# An antibody Fv against a stress responsive A/B barrel

The surface covered by this binder was mostly helix, with a few strand residues and a glycine-rich loop alongside. It belonged to the Stress responsive A/B Barrel Domain protein from Pacificibacter.

Target sequence: MIIHSVYCAIRAETEQKKIDAVFAKLEKLVTVCDGLLSFQTGPNIDLEHKSQKFTHGFVMKFDSQSALEAYAVHPDHIAAGGDLVAICEGGGDGIMVFDLAV

Starting Fv: VH: QVQLQQPGAELVKPGASVRLSCKASGYTSTFYINYWVRQRPGQGLQSIGGIIPLNGNTNFNERFKTKATLTVDKSSSIAYLQLNSLTSEDSAVYYCTRRPVGFYSPDDEYWGQGTLVTVSA VL: DIQMTQTTSSLSASLGDRVTISCRASQDVDYYVNWYQQKPDGTVKLLIYYAGYLASGVSSRFSGSGSGTDYSLTIKNLEQEDIATYFCQQLLVTPLTFGGGTKLEIK

Modelled complex:
């Protein structure tokens, strides 16, 4: 099982409806990508003040590394990923990814 | 440093086919898409299509769907563009490019120097 | 197809100048615009992505701006190595399309 965690530094001026649209695109991937088991997101409450610039994020679970690889090249993910990069401070530099094998 | 290596020139006859190569060196990532771009003399850049080596999936600009075939050899890190039924309209510089799939990072977009294809009788 | 128009095909400027190169899309492209530099030897390099983000290793003398259908590339403090042709590209819909290019010369 792979835990795919993504944290992003979304630009402060980004409208909430734009952020919601991007995350909705990402959530829909659960219905189209085989082996993508779950999508979770929520407010970053940052109790310890350790998040630095990374204001938002989501977590996906995959049943295998092969499922993660298929997701990464899926056309709908490429489109959603581009939308996410477009709203991040510094573009791709505003995205941090952890892929944990559990 | 990543480099995309292309042959400098190809001279071909009308009606023939040519296969252009693009060899990547200087890195180990396999998580990318290869795109091909044409530039006719005195004209702008024109997208041909792309291939994802991981799964072999291709996409094409409609105008090139029957003209072009895209393949990869993953073991050698070489991408290929085959052009069929060549005419003088196909005389151009052909660039290979590479960009990451997934969350796009500009640091990982690369361009080859181009191959000049000349179609002449 | 989305057409990208660079109405200025050639531009002359002096060392140290600030220049702005314009690009207009035939429809709203929602910041899905890249800018590329093509050197005289034919080599192509990404400068700006998603309208305003500077690519890594690119001088901060370059910047991008715009929205909707109108986008621009600005080069400040012109240097000799900036002699090139500059292309915009839309990446909102396939087929991806480039502008006709703007050739920059240093007088």
């Amino acid at each position: 099982m792979i835990i795919h965690s993504v944290y992003c530094a979304i630009r402060a001026e980004t409208e909430q409806k734009k952020i919601d649209a991007v995350f909705a695109k990402l959530e829909k991937l659960v219905t189209v990508c085989d082996g993508l088991l779950s999508f979770q997101t929520g407010p970053n409450i940052d109790l310890e003040h350790k998040s630095q610039k990374f204001t938002h994020g989501f977590v996906m679970k995959f049943d295998s590394q092969s499922a993660l690889e298929a997701y990464a090249v899926h056309p709908d993910h490429i489109a959603a990923g581009g939308d996410l990069v477009a709203i991040c401070e510094g573009g791709g530099d505003g995205i941090m990814v952890f892929d944990l094998a559990v | 440093q990543v480099q995309l290596q292309q042959p400098g020139a190809e001279l071909v006859k009308p009606g023939a086919s040519v296969r252009l190569s693009c060899k990547a060196s200087g890195y180990t990532s396999t998580f990318y898409i290869n795109y091909w771009v044409r530039q006719r003399p005195g004209q702008g850049l024109q997208s041909i299509g792309g291939i994802i080596p991981l799964n072999g999936n291709t996409n094409f600009n409609e105008r090139f769907k029957t003209k072009a075939t895209l393949t990869v050899d993953k073991s050698s890190s070489i991408a290929y563009l085959q052009l069929n039924s060549l005419t003088s309209e196909d005389s151009a510089v052909y660039y290979c490019t590479r960009r990451p799939v997934g969350f796009y990072s500009p640091d990982d977009e690369y361009w080859g120097q181009g191959t000049l294809v000349t179609v002449s009788a | 197809d989305i057409q990208m128009t660079q109405t200025t095909s050639s531009l002359s400027a002096s060392l140290g100048d600030r220049v702005t190169i314009s690009c207009r899309a035939s429809q709203d492209v929602d910041y899905y615009v890249n800018w590329y530099q093509q050197k005289p030897d034919g080599t192509v390099k990404l400068l700006i992505y998603y309208a305003g983000y500077l690519a890594s290793g690119v001088s901060s003398r370059f910047s991008g701006s715009g929205s909707g259908t109108d986008y621009s590339l600005t080069i400040k403090n012109l240097e000799q190595e900036d002699i090139a042709t500059y292309f915009c590209q839309q990446l909102l819909v396939t087929p991806l399309t480039f502008g006709g290019g703007t050739k920059l010369e240093i007088k």

HC and LC mark the binder's heavy and light chains, each numbered sequentially rather than by an antibody scheme. Every structure and every change in binding came from computation, with nothing measured. Each mutant was made from the running best, initially the starting Fv, whose placement on the target was too uncertain to assign contacts.

## The CDR loops of both chains

The first mutant combined HC L54S in CDR-H2 with LC Y50K in CDR-L2, exchanging leucine for a small polar residue and tyrosine for a positive one. It was predicted to bind less avidly than the running best. Its placement was also uncertain, and neither swap could be blamed alone.

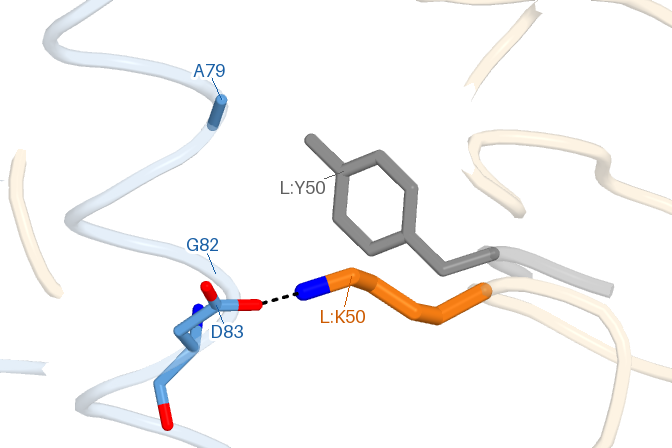
LC Y50K near target Ala79, Gly82 and Asp83, with the old binder overlaid on the new pose, the old side chain gray, the new one orange and target residues blue. Only one of the repeated predictions is pictured each time, with dashes for its possible hydrogen bonds; a bond that most other predictions lack is treated as absent in the text.

HC F103H put a smaller, more polar ring in CDR-H3. With this swap, predicted binding suffered. No reliable arrangement of the complex emerged to explain why.

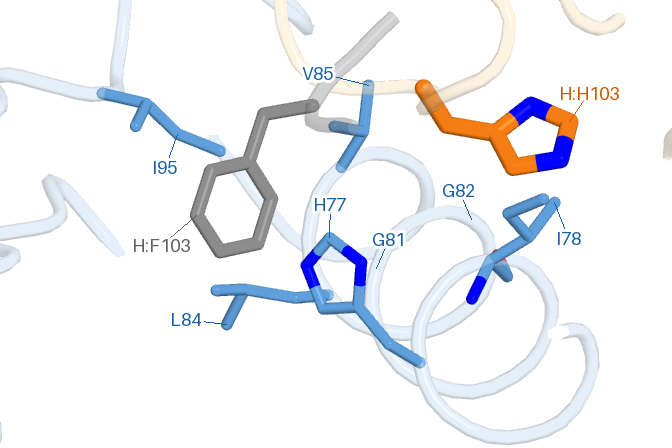
HC F103H with target His77, Ile78, Leu84, Val85 and Ile95.

Next door, HC G102F replaced a flexible glycine with a bulky aromatic residue. In the model, it appeared to leave the binder worse at binding the target. The loop may have needed glycine's small size or flexibility, but there were no dependable contacts to check.

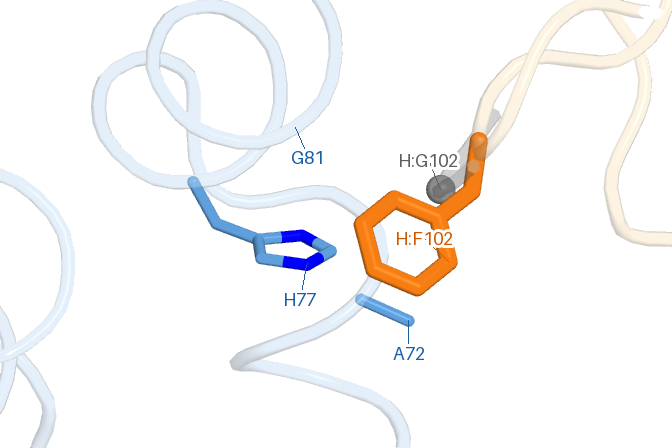
HC G102F with target Ala72, His77 and Gly81.

HC V101M traded a short, branched side chain in CDR-H3 for a longer, flexible one. Judged against the running best, it conferred diminished predicted binding. The pose stayed unresolved, as did the cause.

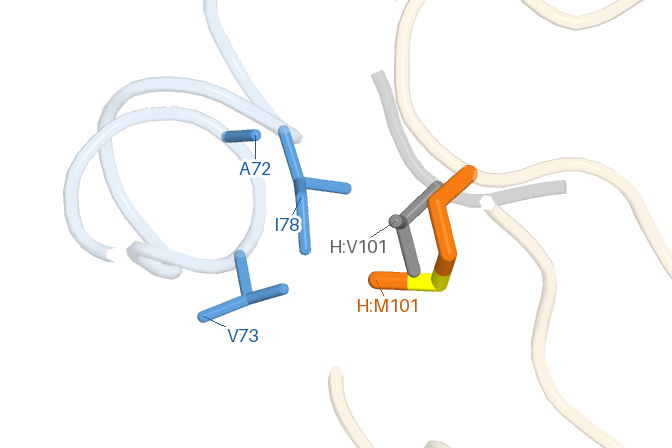
HC V101M with target Ala72, Val73 and Ile78.

In CDR-H1, HC F31E replaced a hydrophobic ring with a negative charge. Once the binder acquired it, the complex was expected to be less stable. Again, no trustworthy contacts offered a reason.

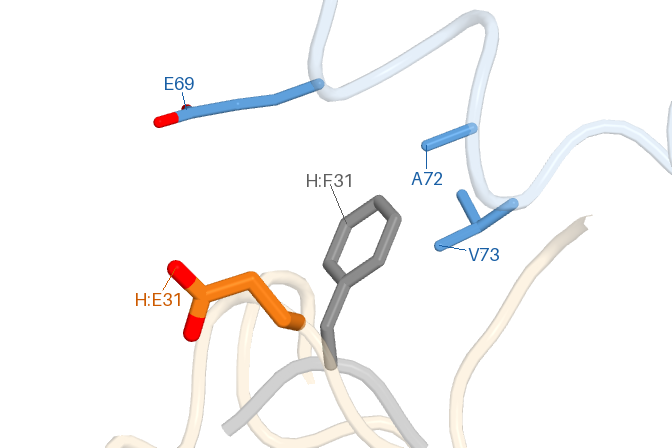
HC F31E with target Glu69, Ala72 and Val73.

LC Y53F removed the hydroxyl from a CDR-L2 tyrosine whose partners were unknown. This mutant was predicted to bind more avidly than the starting Fv and became the running best. The complex now had a well-defined pose, with LC Phe53 resting against target Ala86, Gly90 and Gly91. Such small residues let a ring lie close to the backbone, and this patch probably suited a wholly nonpolar one.

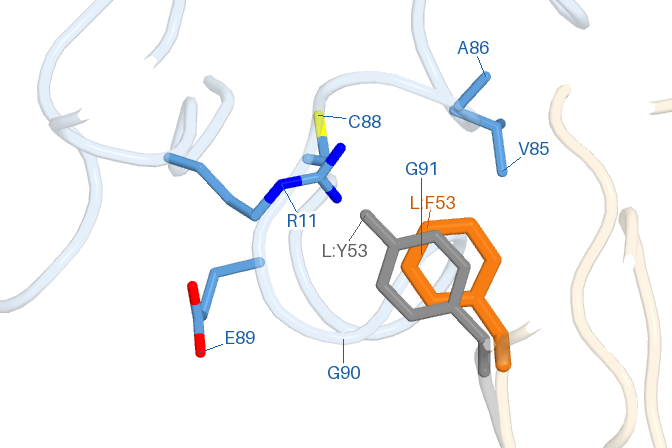
LC Y53F with target Arg11, Ala86, Gly90 and Gly91.

## The helical face and neighboring strands

The next mutant paired HC F31V with HC F103Y. HC Phe31 had touched target Glu69, while HC Phe103 had sat in a hydrophobic pocket formed by target Val6, Gly81, Leu84, Val85, Ile95 and Val97. Predicted binding was essentially unaffected, and the pair was not kept.

HC Val31 now met target Ala72, and HC Val101 reached target Ile78. HC Tyr103 gained a hydrogen bond to target Tyr71 but lost contact with target Val85. Gains and losses may have cancelled, although the two swaps could not be separated.

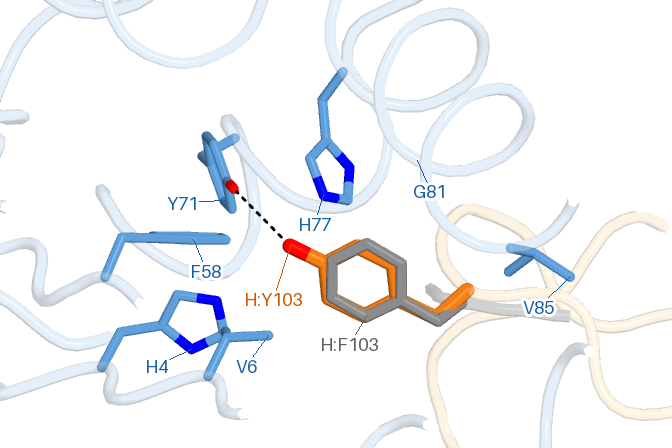
HC F103Y with target Val6, Phe58, Tyr71, Gly81 and Val85.

LC Y50F took the hydroxyl off a ring that lay against target Gly82 and Val85. In the model, it left the binder no better or worse at binding, so the tyrosine stayed. Phenylalanine preserved both contacts, suggesting that the ring did the work here.

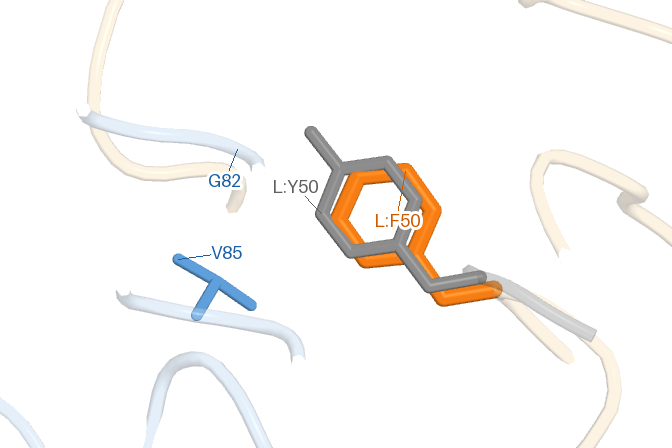
LC Y50F with target Gly82 and Val85.

HC F103P replaced the phenylalanine in the hydrophobic pocket with proline, which restricts the backbone. Judged against the running best, it conferred improved predicted binding and was carried forward alongside LC Y53F.

HC Pro103 lay against target His77, Ile78 and Gly81, while its neighbor HC Tyr104 gained contacts with target Val6, Gly81 and Leu84. LC Tyr50 lost touch with target Gly82. Proline probably shaped CDR-H3 so that the adjacent ring could take over the pocket, an example of how a swap can act through its neighbors.

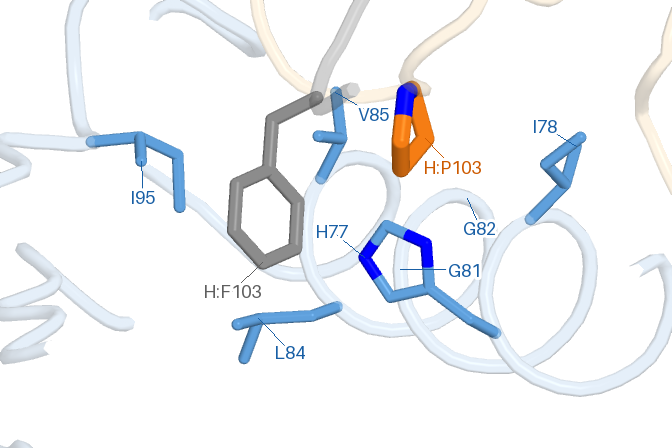
HC F103P with target His77, Ile78, Gly81 and Leu84.

HC Y104S cut that adjacent tyrosine back to serine. Its ring had touched target Val6, Gly81, Leu84, Val85, Ile95 and Val97. With this swap, the complex was expected to be less stable. Serine reached only target Ile95, probably leaving much of the pocket unfilled.

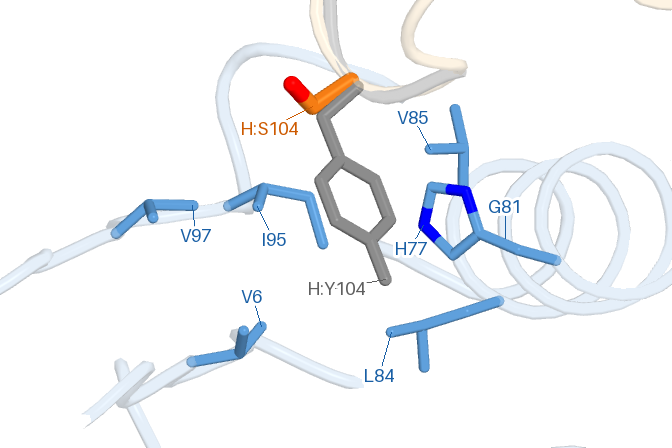
HC Y104S with target Val6, Leu84, Val85, Ile95 and Val97.

## In and around the pocket

HC P106F changed a CDR-H3 proline that only grazed target Val85 and Gly92. The mutant was predicted to bind less avidly than the running best. Phenylalanine found no lasting partner, although LC Tyr50 regained target Gly82. The contacts explained little; the proline may have supported the loop's shape.

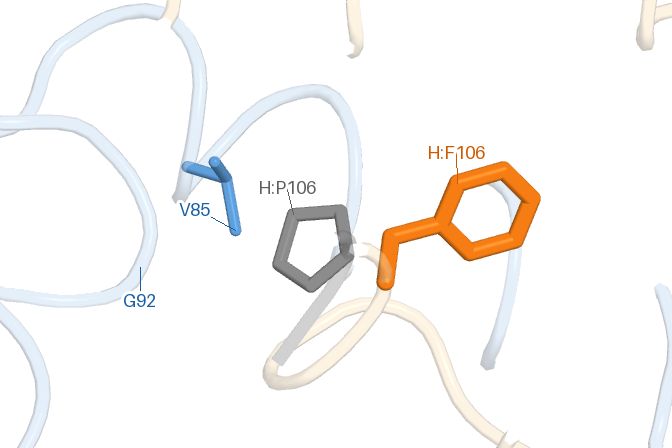
HC P106F with target Val85 and Gly92.

LC V93T introduced a hydroxyl at a CDR-L3 position with no persistent target contact. Computed binding was about the same, and valine was retained. Threonine also stayed clear of the target, which likely explained the indifference.

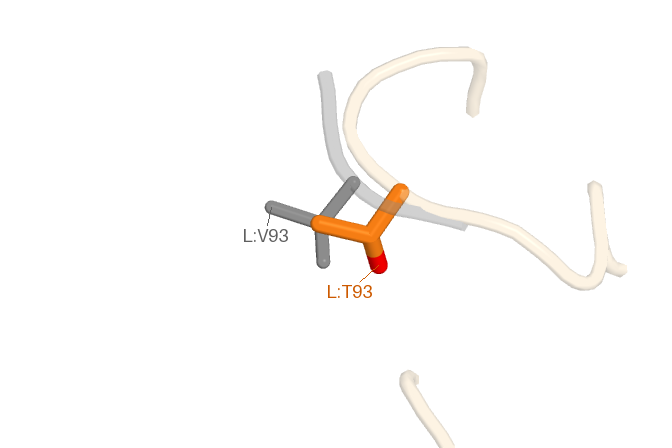
LC V93T, with no target residue near enough to draw.

HC I52P and HC Y104R came together. The CDR-H2 isoleucine had brushed target Val73, and the tyrosine had filled the pocket. In the model, the pair appeared to leave the binder far worse at binding, and it could no longer be placed reliably. A charge among hydrophobic residues was a plausible cause, but proline might also have distorted CDR-H2.

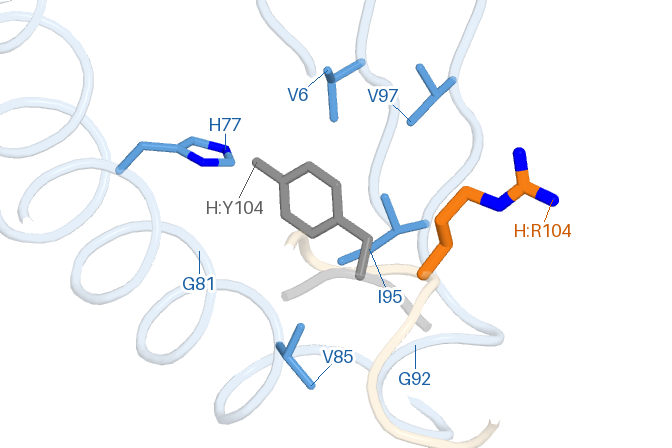
HC Y104R with target Val6, Val85, Ile95 and Val97.

## The light chain's side of the interface

LC Y32R in CDR-L1 was combined with LC G52I in CDR-L2. LC Tyr32 had rested on target Gly82 and hydrogen-bonded to the backbones of target Ala79 and Asp83, as well as the latter's side chain. LC Gly52 had made no sustained contact. Judged against the running best, the pair conferred improved predicted binding, and both swaps were kept.

LC Arg32 preserved the backbone bond to target Ala79 and formed a salt bridge with target Asp83, while LC Tyr50 regained target Gly82. LC Ile52 found no steady partner. Charge pairing was a likely contributor, but neither swap was tested alone.

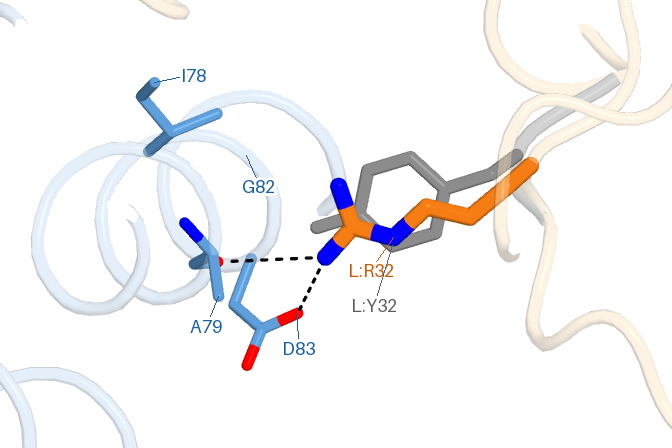
LC Y32R with target Ile78, Ala79, Gly82 and Asp83.

LC F53H placed a polar ring where phenylalanine had covered target Ala86, Gly90 and Gly91. Once the binder acquired it, the complex was expected to be far less stable. Histidine still touched both glycines and hydrogen-bonded to the backbone of target Gly91, which LC Tyr49 now touched too. However, it lost target Ala86, and HC Tyr104 lost target Val97. The new bond apparently could not repay the loss of nonpolar packing.

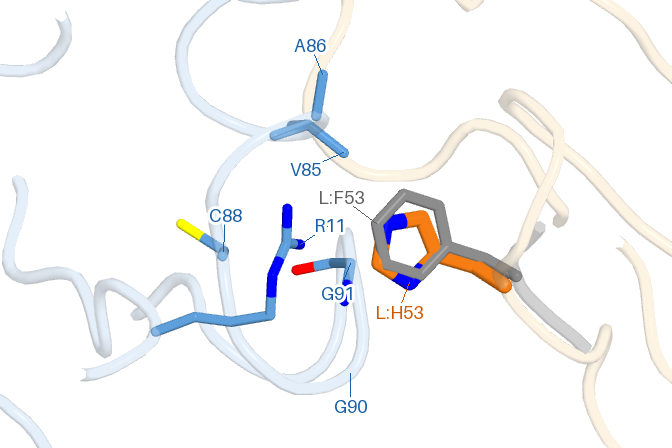
LC F53H with target Arg11, Ala86, Gly90 and Gly91.

## The whole interface

The best design overall carried HC F103P with LC Y32R, G52I and Y53F. It had a confidently modelled interface and was predicted to bind far better than the starting Fv.

Final Fv: VH: QVQLQQPGAELVKPGASVRLSCKASGYTSTFYINYWVRQRPGQGLQSIGGIIPLNGNTNFNERFKTKATLTVDKSSSIAYLQLNSLTSEDSAVYYCTRRPVGPYSPDDEYWGQGTLVTVSA VL: DIQMTQTTSSLSASLGDRVTISCRASQDVDYRVNWYQQKPDGTVKLLIYYAIFLASGVSSRFSGSGSGTDYSLTIKNLEQEDIATYFCQQLLVTPLTFGGGTKLEIK

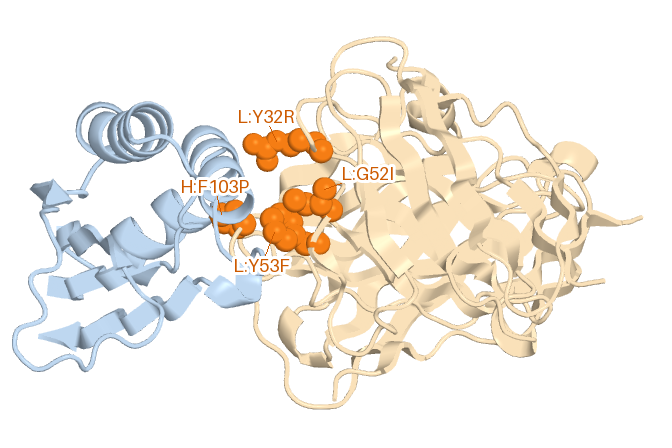
The final complex, with the target pale blue, the binder pale orange and side chains that differ from the start as orange spheres.

At the center, the predictions favored an aromatic ring at HC 104 for the pocket around target Val6, Leu84, Val85, Ile95 and Val97, with prolines at HC 103 and HC 106. On the light chain they favored a nonpolar ring at LC 53 against target Ala86, Gly90 and Gly91, and either tyrosine or phenylalanine at LC 50. Arginine at LC 32, facing target Asp83, was favored in company with LC Ile52.

Around these positions, HC Phe31, Leu54 and Val101 covered the target helix between Glu69 and Val73, and framework LC Tyr49 hydrogen-bonded to the backbone of target Gly90 and Gly92. Two possible repulsions went untested: HC Asp107 near target Asp93, and LC Asp30 near target Asp83.

The predictions disfavored polar rings at LC 53, serine at HC 104, glutamate at HC 31 and the bulkier residues tried at HC 101, 102 and 106. Positive charges at HC 104 and LC 50 also fared poorly, though each was tried only beside another swap. In general, they favored preserving close nonpolar packing over trading it for an extra hydrogen bond.